# Reading a Binder Interface, Mutant by Mutant

The target is a translation initiation factor from the Cyanobacteriota/Melainabacteria group; the sequence shown may be one domain of it.

Target sequence: MMIRLIMQGGRRKPLASASGGTTSSSSEKGKDKVRVMLESKGRRGKQVTCISGLSLSLAELDNLASRLKQSCGTGGTVKDGRIEIQGDNCDRVLSVLAELGYNAKRAGAPSKRR

Starting binder, 85 residues: SPISEEQMEKLAEKVLKLKEEGLAKAKDEGDKGMIENKMRMFAEIESKEEFIEWIENLLDNMEMNFDLSDEEYDKKFDEFKKILQ

Computed backbone of the complex, before any changes:
């Protein structure tokens, strides 16, 4: 069960080694400027939660999209290097991204009501 | 307004076909999870109003994930509405 590995505190971080002699080009999720924005799409104007600014391969994007769909209980797709999740799921998406180590912020909107 | 037993049988038959279509088109565990979640929600539906909201939401998600055409969406939706009349 993956929960036990997660509860170990994740001290498998290889970053304890001093890799200062190499460029710090290792993919660290907190360095991405990830934006989560609500958009309207389609002939019915249905809402879609868009996630952009991810520095991920297509395979990694597909995996993240799959996890977001599962967490939100809704549909979604990967398009043009972005993840789209059906409906207004900005809060849930921000929560999941934060759990995964991303510094994601909601774009273009004032703080939501309630 | 409540759904009759005869209407529920017809709805369930068509909902099962949508489930099978969605699972056959699923590309990953997220798609499968979405379909399975919607089916669990269907089991708790008791009114026509609840069913209409639910089927619209399911079809919207299938349209996004599986590229349903407008014509295919409308056809599926109208078939369900006809059962509820």
């Amino acid at each position: 069960m993956m929960i036990r590995l997660i509860m170990q505190g994740g001290r498998r971080k290889p970053l304890a080694s001093a890799s200062g002699g190499t460029t710090s080009s290792s993919s660290e999720k907190g360095k991405d400027k990830v934006r989560v924005m609500l958009e309207s799409k389609g002939r019915r104007g249905k809402q879609v939660t868009c996630i952009s600014g991810l520095s991920l391969s297509l395979a990694e994007l597909d995996n993240l999209a799959s996890r977001l769909k599962q967490s939100c209980g809704t549909g979604g797709t990967v398009k043009d290097g972005r993840i789209e999740i059906q409906g207004d799921n900005c809060d849930r998406v921000l929560s999941v991204l934060a759990e995964l180590g991303y510094n994601a912020k909601r774009a273009g909107a004032p703080s939501k009501r309630r | 307004s409540p759904i009759s037993e005869e209407q529920m049988e017809k709805l369930a038959e068509k909902v099962l076909k949508l489930k099978e279509e969605g699972l056959a088109k699923a590309k990953d565990e997220g798609d499968k999870g979405m379909i399975e979640n919607k089916m669990r929600m269907f089991a708790e539906i008791e009114s026509k109003e609840e069913f209409i909201e639910w089927i619209e939401n399911l079809l919207d998600n299938m349209e996004m994930n599986f590229d349903l055409s407008d014509e295919e969406y409308d056809k599926k939706f109208d078939e369900f509405k006809k059962i509820l009349q």

The structures and binding effects below are all computed estimates, not measurements, and only experiments could confirm them.

## 1. I45V

I45 sits in a loop of the binder. Starting from the initial design, the best design so far, what does the change I45V do?

Prediction: I45V is computed to be neutral, leaving binding about the same, so it is not carried forward. Neither I45 nor V45 holds a steady contact with the target. Binder D60 and E63 each gain a salt bridge with target R44 in the model, yet no overall benefit follows. The likely reason is that trimming one greasy side chain slightly, away from the target, alters little.

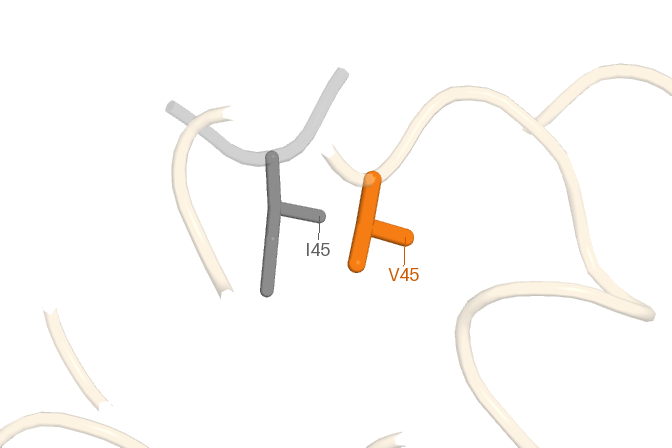
Close-up of I45V, old side chain gray and new one orange; no target residue (blue) is close enough to be drawn. The close-ups each come from a single predicted structure, whose polar contacts are dashed; a bond that most other predictions lack is treated as absent in the text.

## 2. N61F

N61 is on helix 3 of the binder. What happens when this small polar residue becomes a large aromatic one?

Prediction: N61F is predicted to weaken binding, and N61 stays. In the best design so far, the N61 side chain hydrogen-bonds to target T74 and to the backbone of target G75, and it also touches target Q86. F61 has no reliably modelled position. Phenylalanine's side chain cannot form such hydrogen bonds, which probably accounts for the loss.

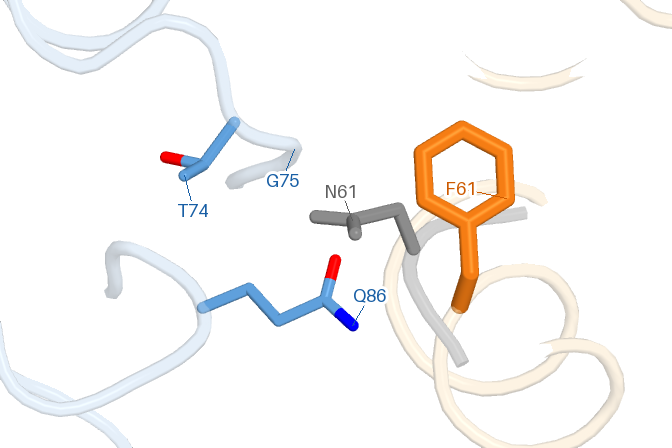
Close-up of N61F with target T74, G75 and Q86.

## 3. D31Q and Y73Q

D31 is on helix 2 of the binder and Y73 on helix 4. What if both become glutamine?

Prediction: The double mutant is expected to hurt binding, and neither change is kept. Before, D31 forms a salt bridge with target K69, while Y73 only grazes target R43 and R44. Neither new side chain is placed with confidence. Glutamine has no charge to offer K69, a plausible cause, but the pair cannot show how much each change matters.

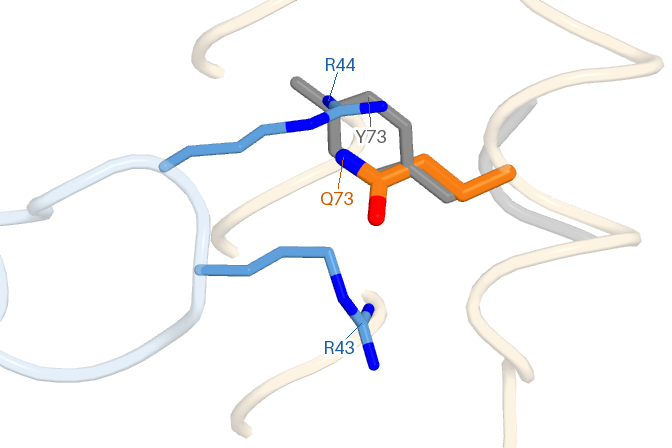
Close-up of Y73Q with target R43 and R44.

## 4. D60Y and E63K

Both positions lie on helix 3 of the binder. What if one acid becomes an aromatic residue and the other a base?

Prediction: Together these changes are computed to be unfavorable, so D60 and E63 remain. In the best design so far, D60 lies against target K46 and E63 forms a salt bridge with that same lysine. The model gives no dependable placement for Y60 or K63. Two negative charges vanish beside a positive residue and one positive charge arrives, so repulsion may contribute; the separate shares are unknown.

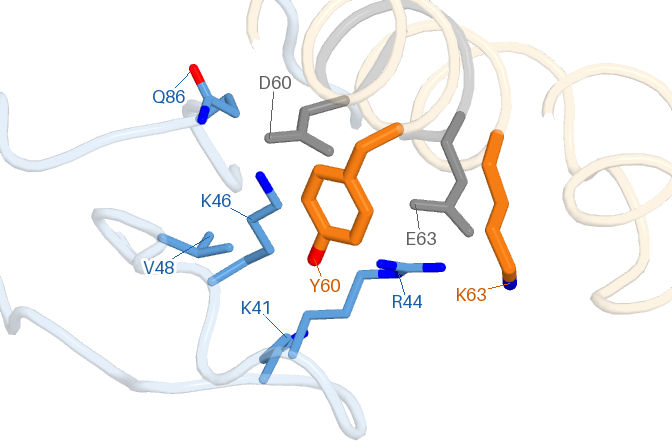
Close-up of D60Y and E63K with target K41, R44, K46, V48 and Q86.

## 5. D31Y

D31, on helix 2 of the binder, comes up again, this time alone. Can tyrosine take its place?

Prediction: Binding is predicted to weaken in the D31Y mutant, and D31 is retained. The aspartate's salt bridge with target K69 is the contact at stake, and Y31 has no trustworthy pose to replace it. Tyrosine is bulky and normally uncharged, so losing the charge attraction is the simplest inference.

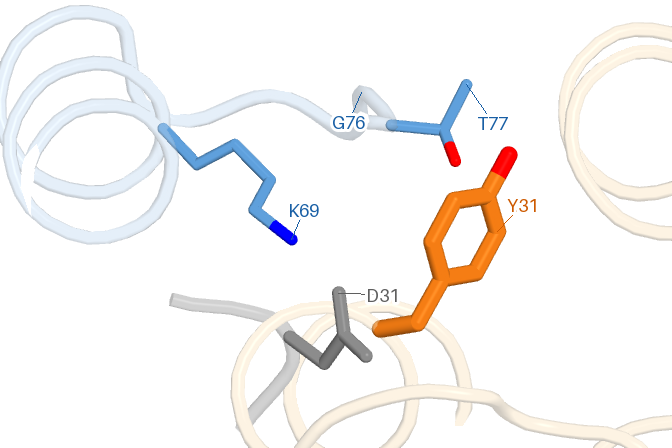
Close-up of D31Y with target K69, G76 and T77.

## 6. Y73N and D74I

These neighbors are on helix 4 of the binder. What if the aromatic residue turns polar and the acid turns greasy?

Prediction: This mutant is expected to hurt binding, and both original residues stay. Y73 makes only marginal contact with target R43 and R44, whereas D74 forms a salt bridge with target R43. The replacements are not modelled with confidence. Isoleucine cannot pair with arginine's charge, which may explain the result, though the effect of Y73N is not separated out.

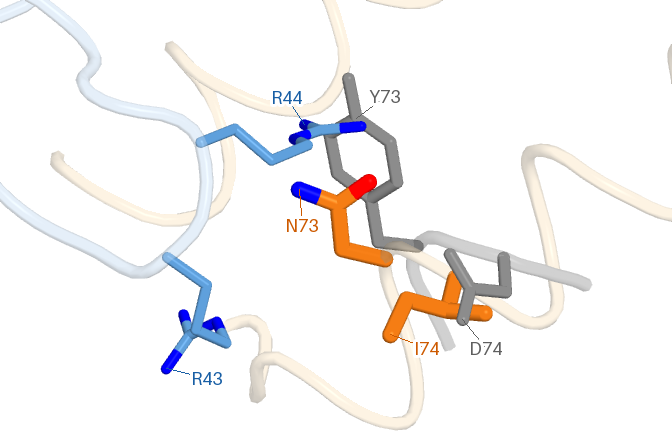
Close-up of Y73N and D74I with target R43 and R44.

## 7. D28T

D28 sits in a binder loop. What if it becomes threonine, which is polar but uncharged?

Prediction: D28T is computed to be unfavorable, and D28 is kept. The aspartate rests against target S66 and forms a salt bridge with target K69. No settled position emerges for T28. Threonine keeps some polarity but not the negative charge, so the lost attraction to K69 is a likely reason.

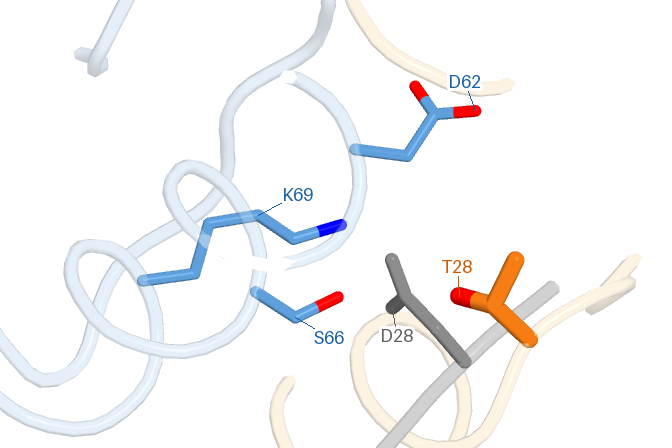
Close-up of D28T with target D62, S66 and K69.

## 8. M64L

M64 is on helix 3 of the binder. What if this flexible, greasy side chain is exchanged for a branched one?

Prediction: M64L is predicted to strengthen binding, and the mutant becomes the best design so far. M64 touches target V48, G76, T77 and Q86. L64 keeps all of these except V48 and adds target E84 and I85. Leucine is also hydrophobic, so it can plausibly use the same surface with a somewhat different set of neighbors.

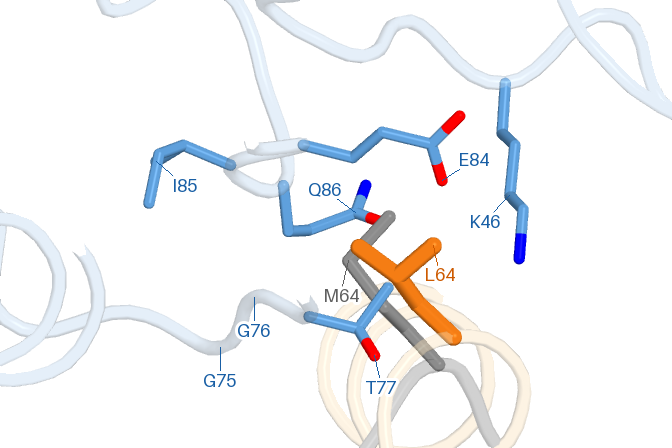
Close-up of M64L with target K46, G75, G76, T77, E84, I85 and Q86.

## 9. M34Q and D70W

M34 is on helix 2 of the binder and D70 on helix 4. With L64 in place, what do these two changes do?

Prediction: The pair is expected to hurt binding, and neither change is adopted. M34 nestles against target T74 and G75. D70 forms a salt bridge with target R43, and its backbone hydrogen-bonds to R43 as well. Neither Q34 nor W70 has a well-defined pose. A greasy contact and a charge are both given up, either of which could matter.

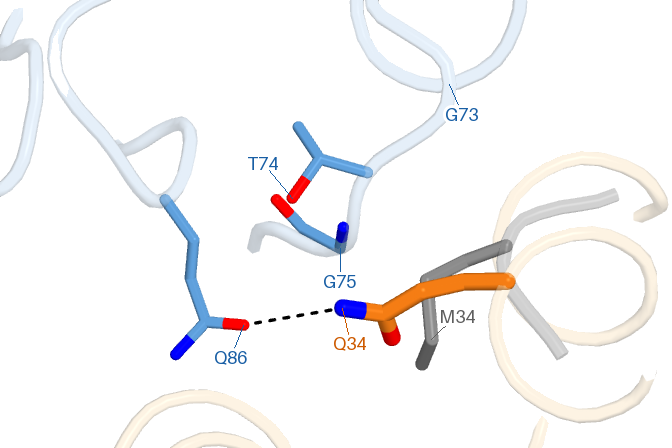
Close-up of M34Q with target G73, T74, G75 and Q86.

## 10. D28L and E29T

D28 lies in a binder loop and E29 starts helix 2 beside it. What if both acids are replaced by uncharged residues?

Prediction: Binding is predicted to weaken greatly, so both acids stay. D28 holds its salt bridge with target K69; E29 makes only slight contact with target S66 and Q70. The new side chains cannot be placed reliably. Removing two negative charges near a lysine fits this large loss, but the trial does not divide it between them.

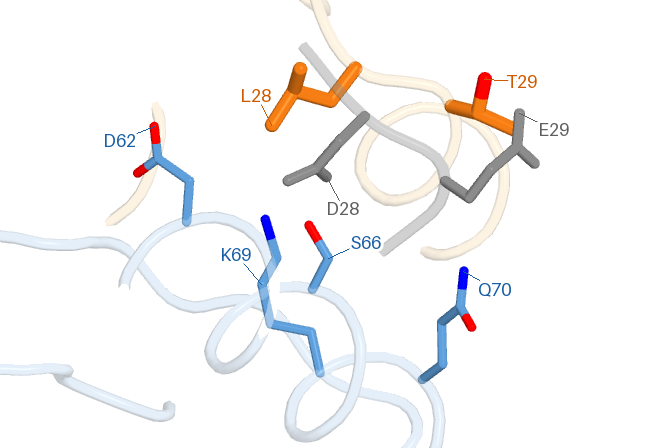
Close-up of D28L and E29T with target D62, S66, K69 and Q70.

## 11. E29A and D60T

E29 is on helix 2 of the binder and D60 on helix 3. How does the design cope with losing both acids?

Prediction: The double mutant is computed to be strongly unfavorable and is set aside. E29 has only light contact with target S66 and Q70, while D60 packs against target K46 and hydrogen-bonds to it through its backbone. A29 and T60 lack confident positions. Lost negative charge is again a reasonable explanation, with the shares unresolved.

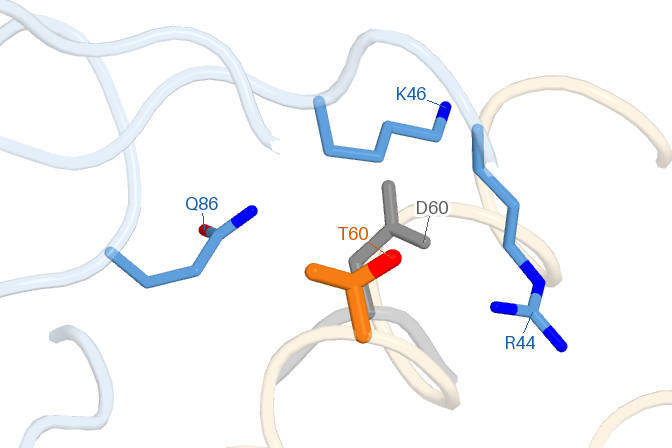
Close-up of D60T with target R44, K46 and Q86.

## 12. G33A and L64M

G33 is on helix 2 of the binder and L64 on helix 3. What if G33 gains a methyl group while position 64 returns to methionine?

Prediction: Together the changes are predicted to strengthen binding, and both are carried forward. G33 has no steady target contact, but A33 touches target Q70. M64 regains target V48 and keeps G76, E84, I85 and Q86, while T77 drops out. A little more side-chain surface may help at 33, although the trial does not isolate either change.

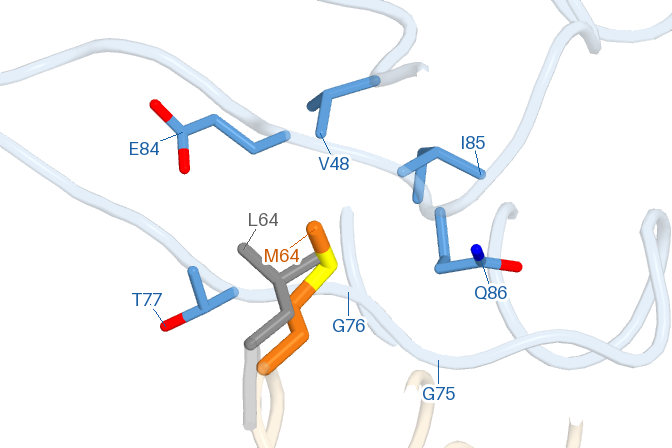
Close-up of L64M with target V48, G75, G76, T77, E84, I85 and Q86.

## 13. E44K and D60N

E44 is on helix 2 of the binder and D60 on helix 3. What if one charge is reversed and the other removed?

Prediction: This mutant is expected to hurt binding, and neither change is kept. Position 44 has no steady target contact before or after. D60 loses its salt bridge with target R44 and its backbone hydrogen bond to target K46, though N60 still packs on K46. Binder D70 gains a salt bridge with R44 but loses its backbone hydrogen bond to target R43. The lost charge at 60 is a likely factor, but E44K may contribute.

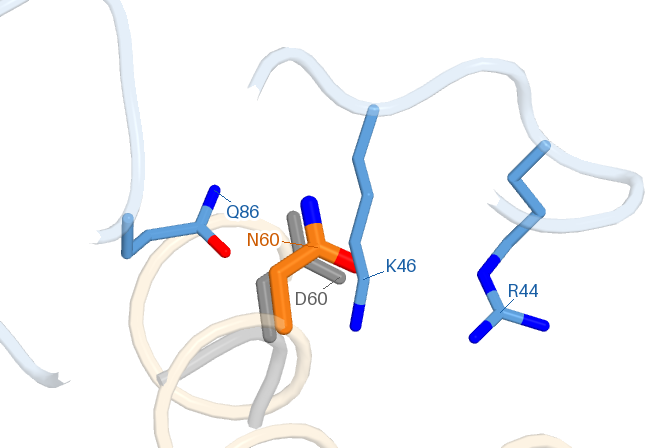
Close-up of D60N with target R44, K46 and Q86.

## 14. D60N

What does the same helix 3 change do on its own?

Prediction: D60N alone is computed to be unfavorable, so D60 stays. Packing against target K46 survives, but the salt bridge with target R44 and the backbone hydrogen bond to K46 do not. Asparagine is nearly the same size as aspartate, so the missing negative charge is the most natural inference.

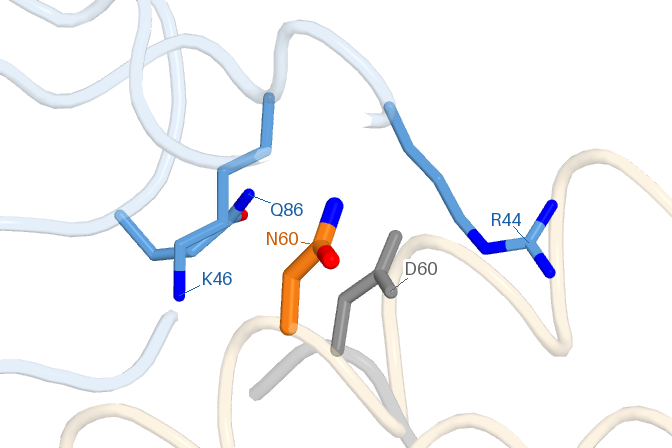
Close-up of D60N, as a single change, with target R44, K46 and Q86.

## 15. E56R and N61H

Both residues are on helix 3 of the binder. What if E56 becomes a base and N61 a ring?

Prediction: Binding is predicted to weaken greatly, and both changes are dropped. E56 has no steady target contact. N61 hydrogen-bonds to the backbone of target G75 and to target Q86, and packs on both. Neither replacement has a credible pose. Histidine is larger than asparagine and may fit poorly, but E56R could also be involved.

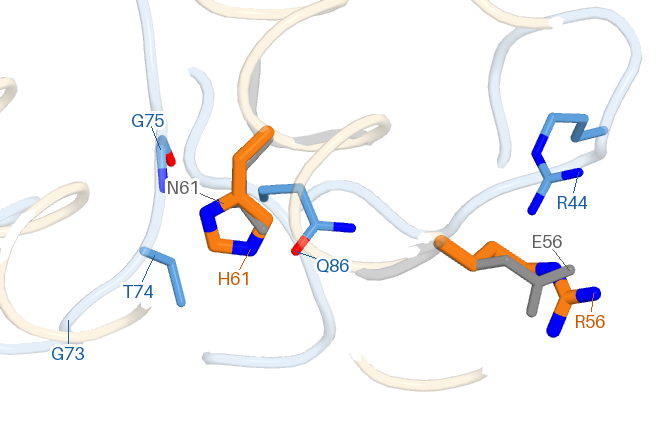
Close-up of N61H and E56R, the variant laid onto the earlier design's pose, with target R44, G73, T74, G75 and Q86.

## 16. M34A and N37D

Both positions are on helix 2 of the binder. What if M34 is cut short and N37 gains a charge?

Prediction: The double mutant is expected to hurt binding badly, and M34 and N37 remain. M34 packs on target T74 and G75, and the N37 side chain hydrogen-bonds to the backbone of target G73. The replacements have no clear placement. Alanine offers much less greasy surface than methionine, one possible cause that cannot be separated from N37D.

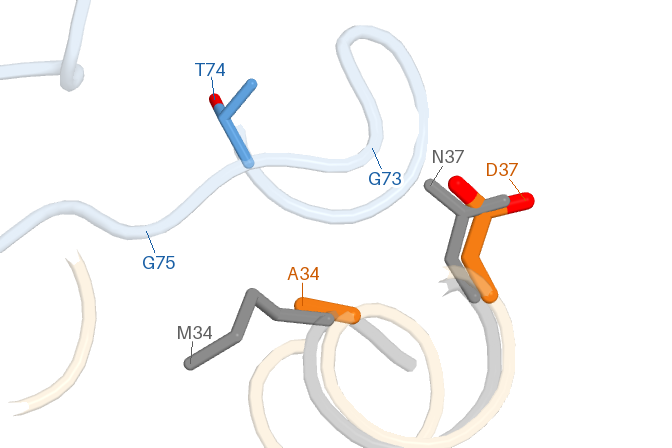
Close-up of M34A and N37D, the variant laid onto the earlier design's pose, with target G73, T74 and G75.

## 17. N37L and D70H

N37 is on helix 2 of the binder and D70 on helix 4. What if the first turns greasy and the second loses its acid?

Prediction: These changes are computed to be strongly unfavorable, and neither is adopted. N37 gives up a side chain that hydrogen-bonds to the backbone of target G73; D70 gives up one that forms a salt bridge with target R43. L37 and H70 are not confidently placed. Leucine cannot make that hydrogen bond and histidine is not an acid, so either loss could weigh here.

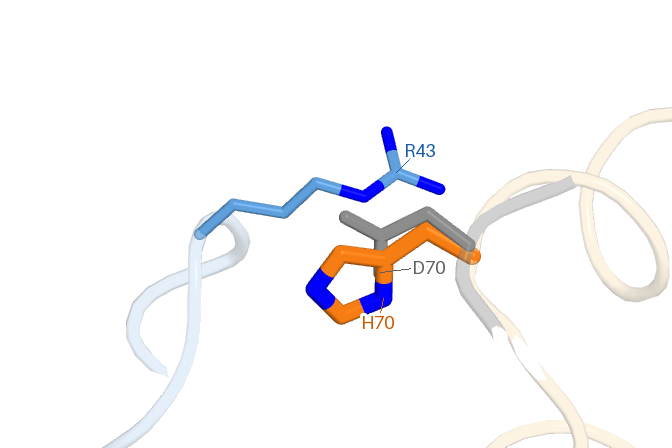
Close-up of D70H, the variant laid onto the earlier design's pose, with target R43.

## 18. A12D and N65S

A12 is on helix 1 of the binder and N65 on helix 3. What if A12 becomes an acid and N65 a smaller polar residue?

Prediction: The pair is predicted to strengthen binding greatly, and both changes are carried forward. A12 has no steady target contact, while D12 touches target M2. S65 keeps the side-chain hydrogen bond to the backbone of target G76 but loses the packing on target G75. Binder M34 also gains contact with target G73. Serine's small polar side chain seems to suit position 65, but these modest shifts do not fully explain so large a gain, nor show which change drives it.

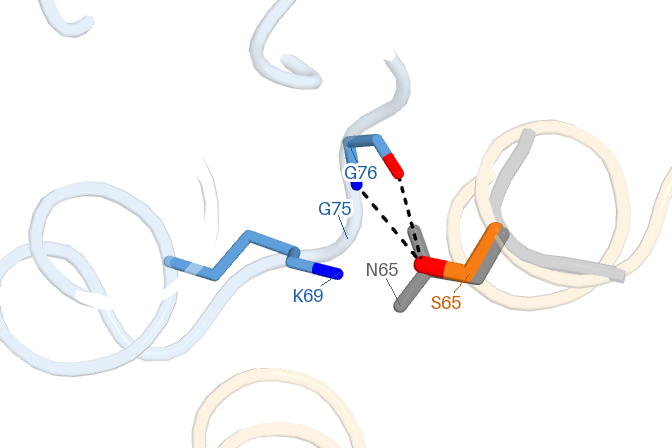
Close-up of N65S, the old binder laid onto the new pose, with target K69, G75 and G76.

## The final design

This last mutant is the overall best, and it is predicted to bind far better than the starting design. It differs from the start by A12D, G33A and N65S; position 64 is methionine again.

Final binder: SPISEEQMEKLDEKVLKLKEEGLAKAKDEGDKAMIENKMRMFAEIESKEEFIEWIENLLDNMEMSFDLSDEEYDKKFDEFKKILQ

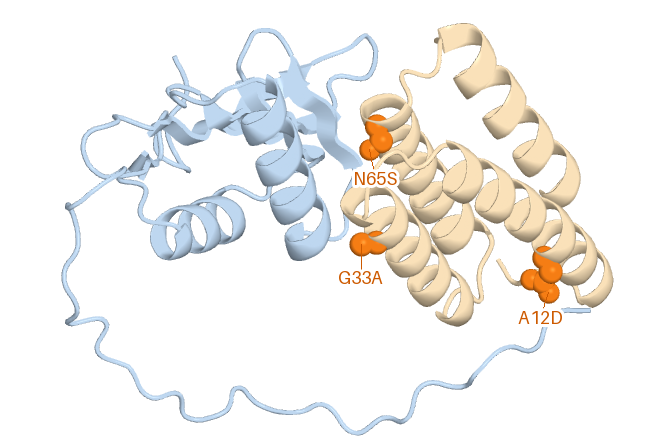
The whole final complex, target pale blue and binder pale orange, with the side chains that differ from the start as orange spheres.

## What this target wants from a binder

The predictions favor acids facing the target's basic residues. Binder D28 and D31 meet target K69, and D60, E63, D70 and D74 meet target R43, R44 and K46. Single changes support keeping the acid at 28, 31 and 60. At 63, 70 and 74 the evidence comes only from paired changes, so it is suggestive.

Along target G73 to G76, the predictions favor small or medium polar side chains that can hydrogen-bond to the backbone: N37, N61 and S65. Phenylalanine at 61 is unfavorable by itself; the case against other residues at 61 and 37 rests on pairs. Between these polar contacts, M34 and M64 supply greasy surface. Position 64 accepts methionine or leucine, while the losses at 34 come with partner changes.

Outside this core, I45 tolerates valine. A33 and D12 add contacts with target Q70 and M2, but each arrives with another change, so its own value is unsettled. What the predictions advise against most clearly is neutralizing the acids beside the target's lysines and arginines, or putting a bulky aromatic residue at 61.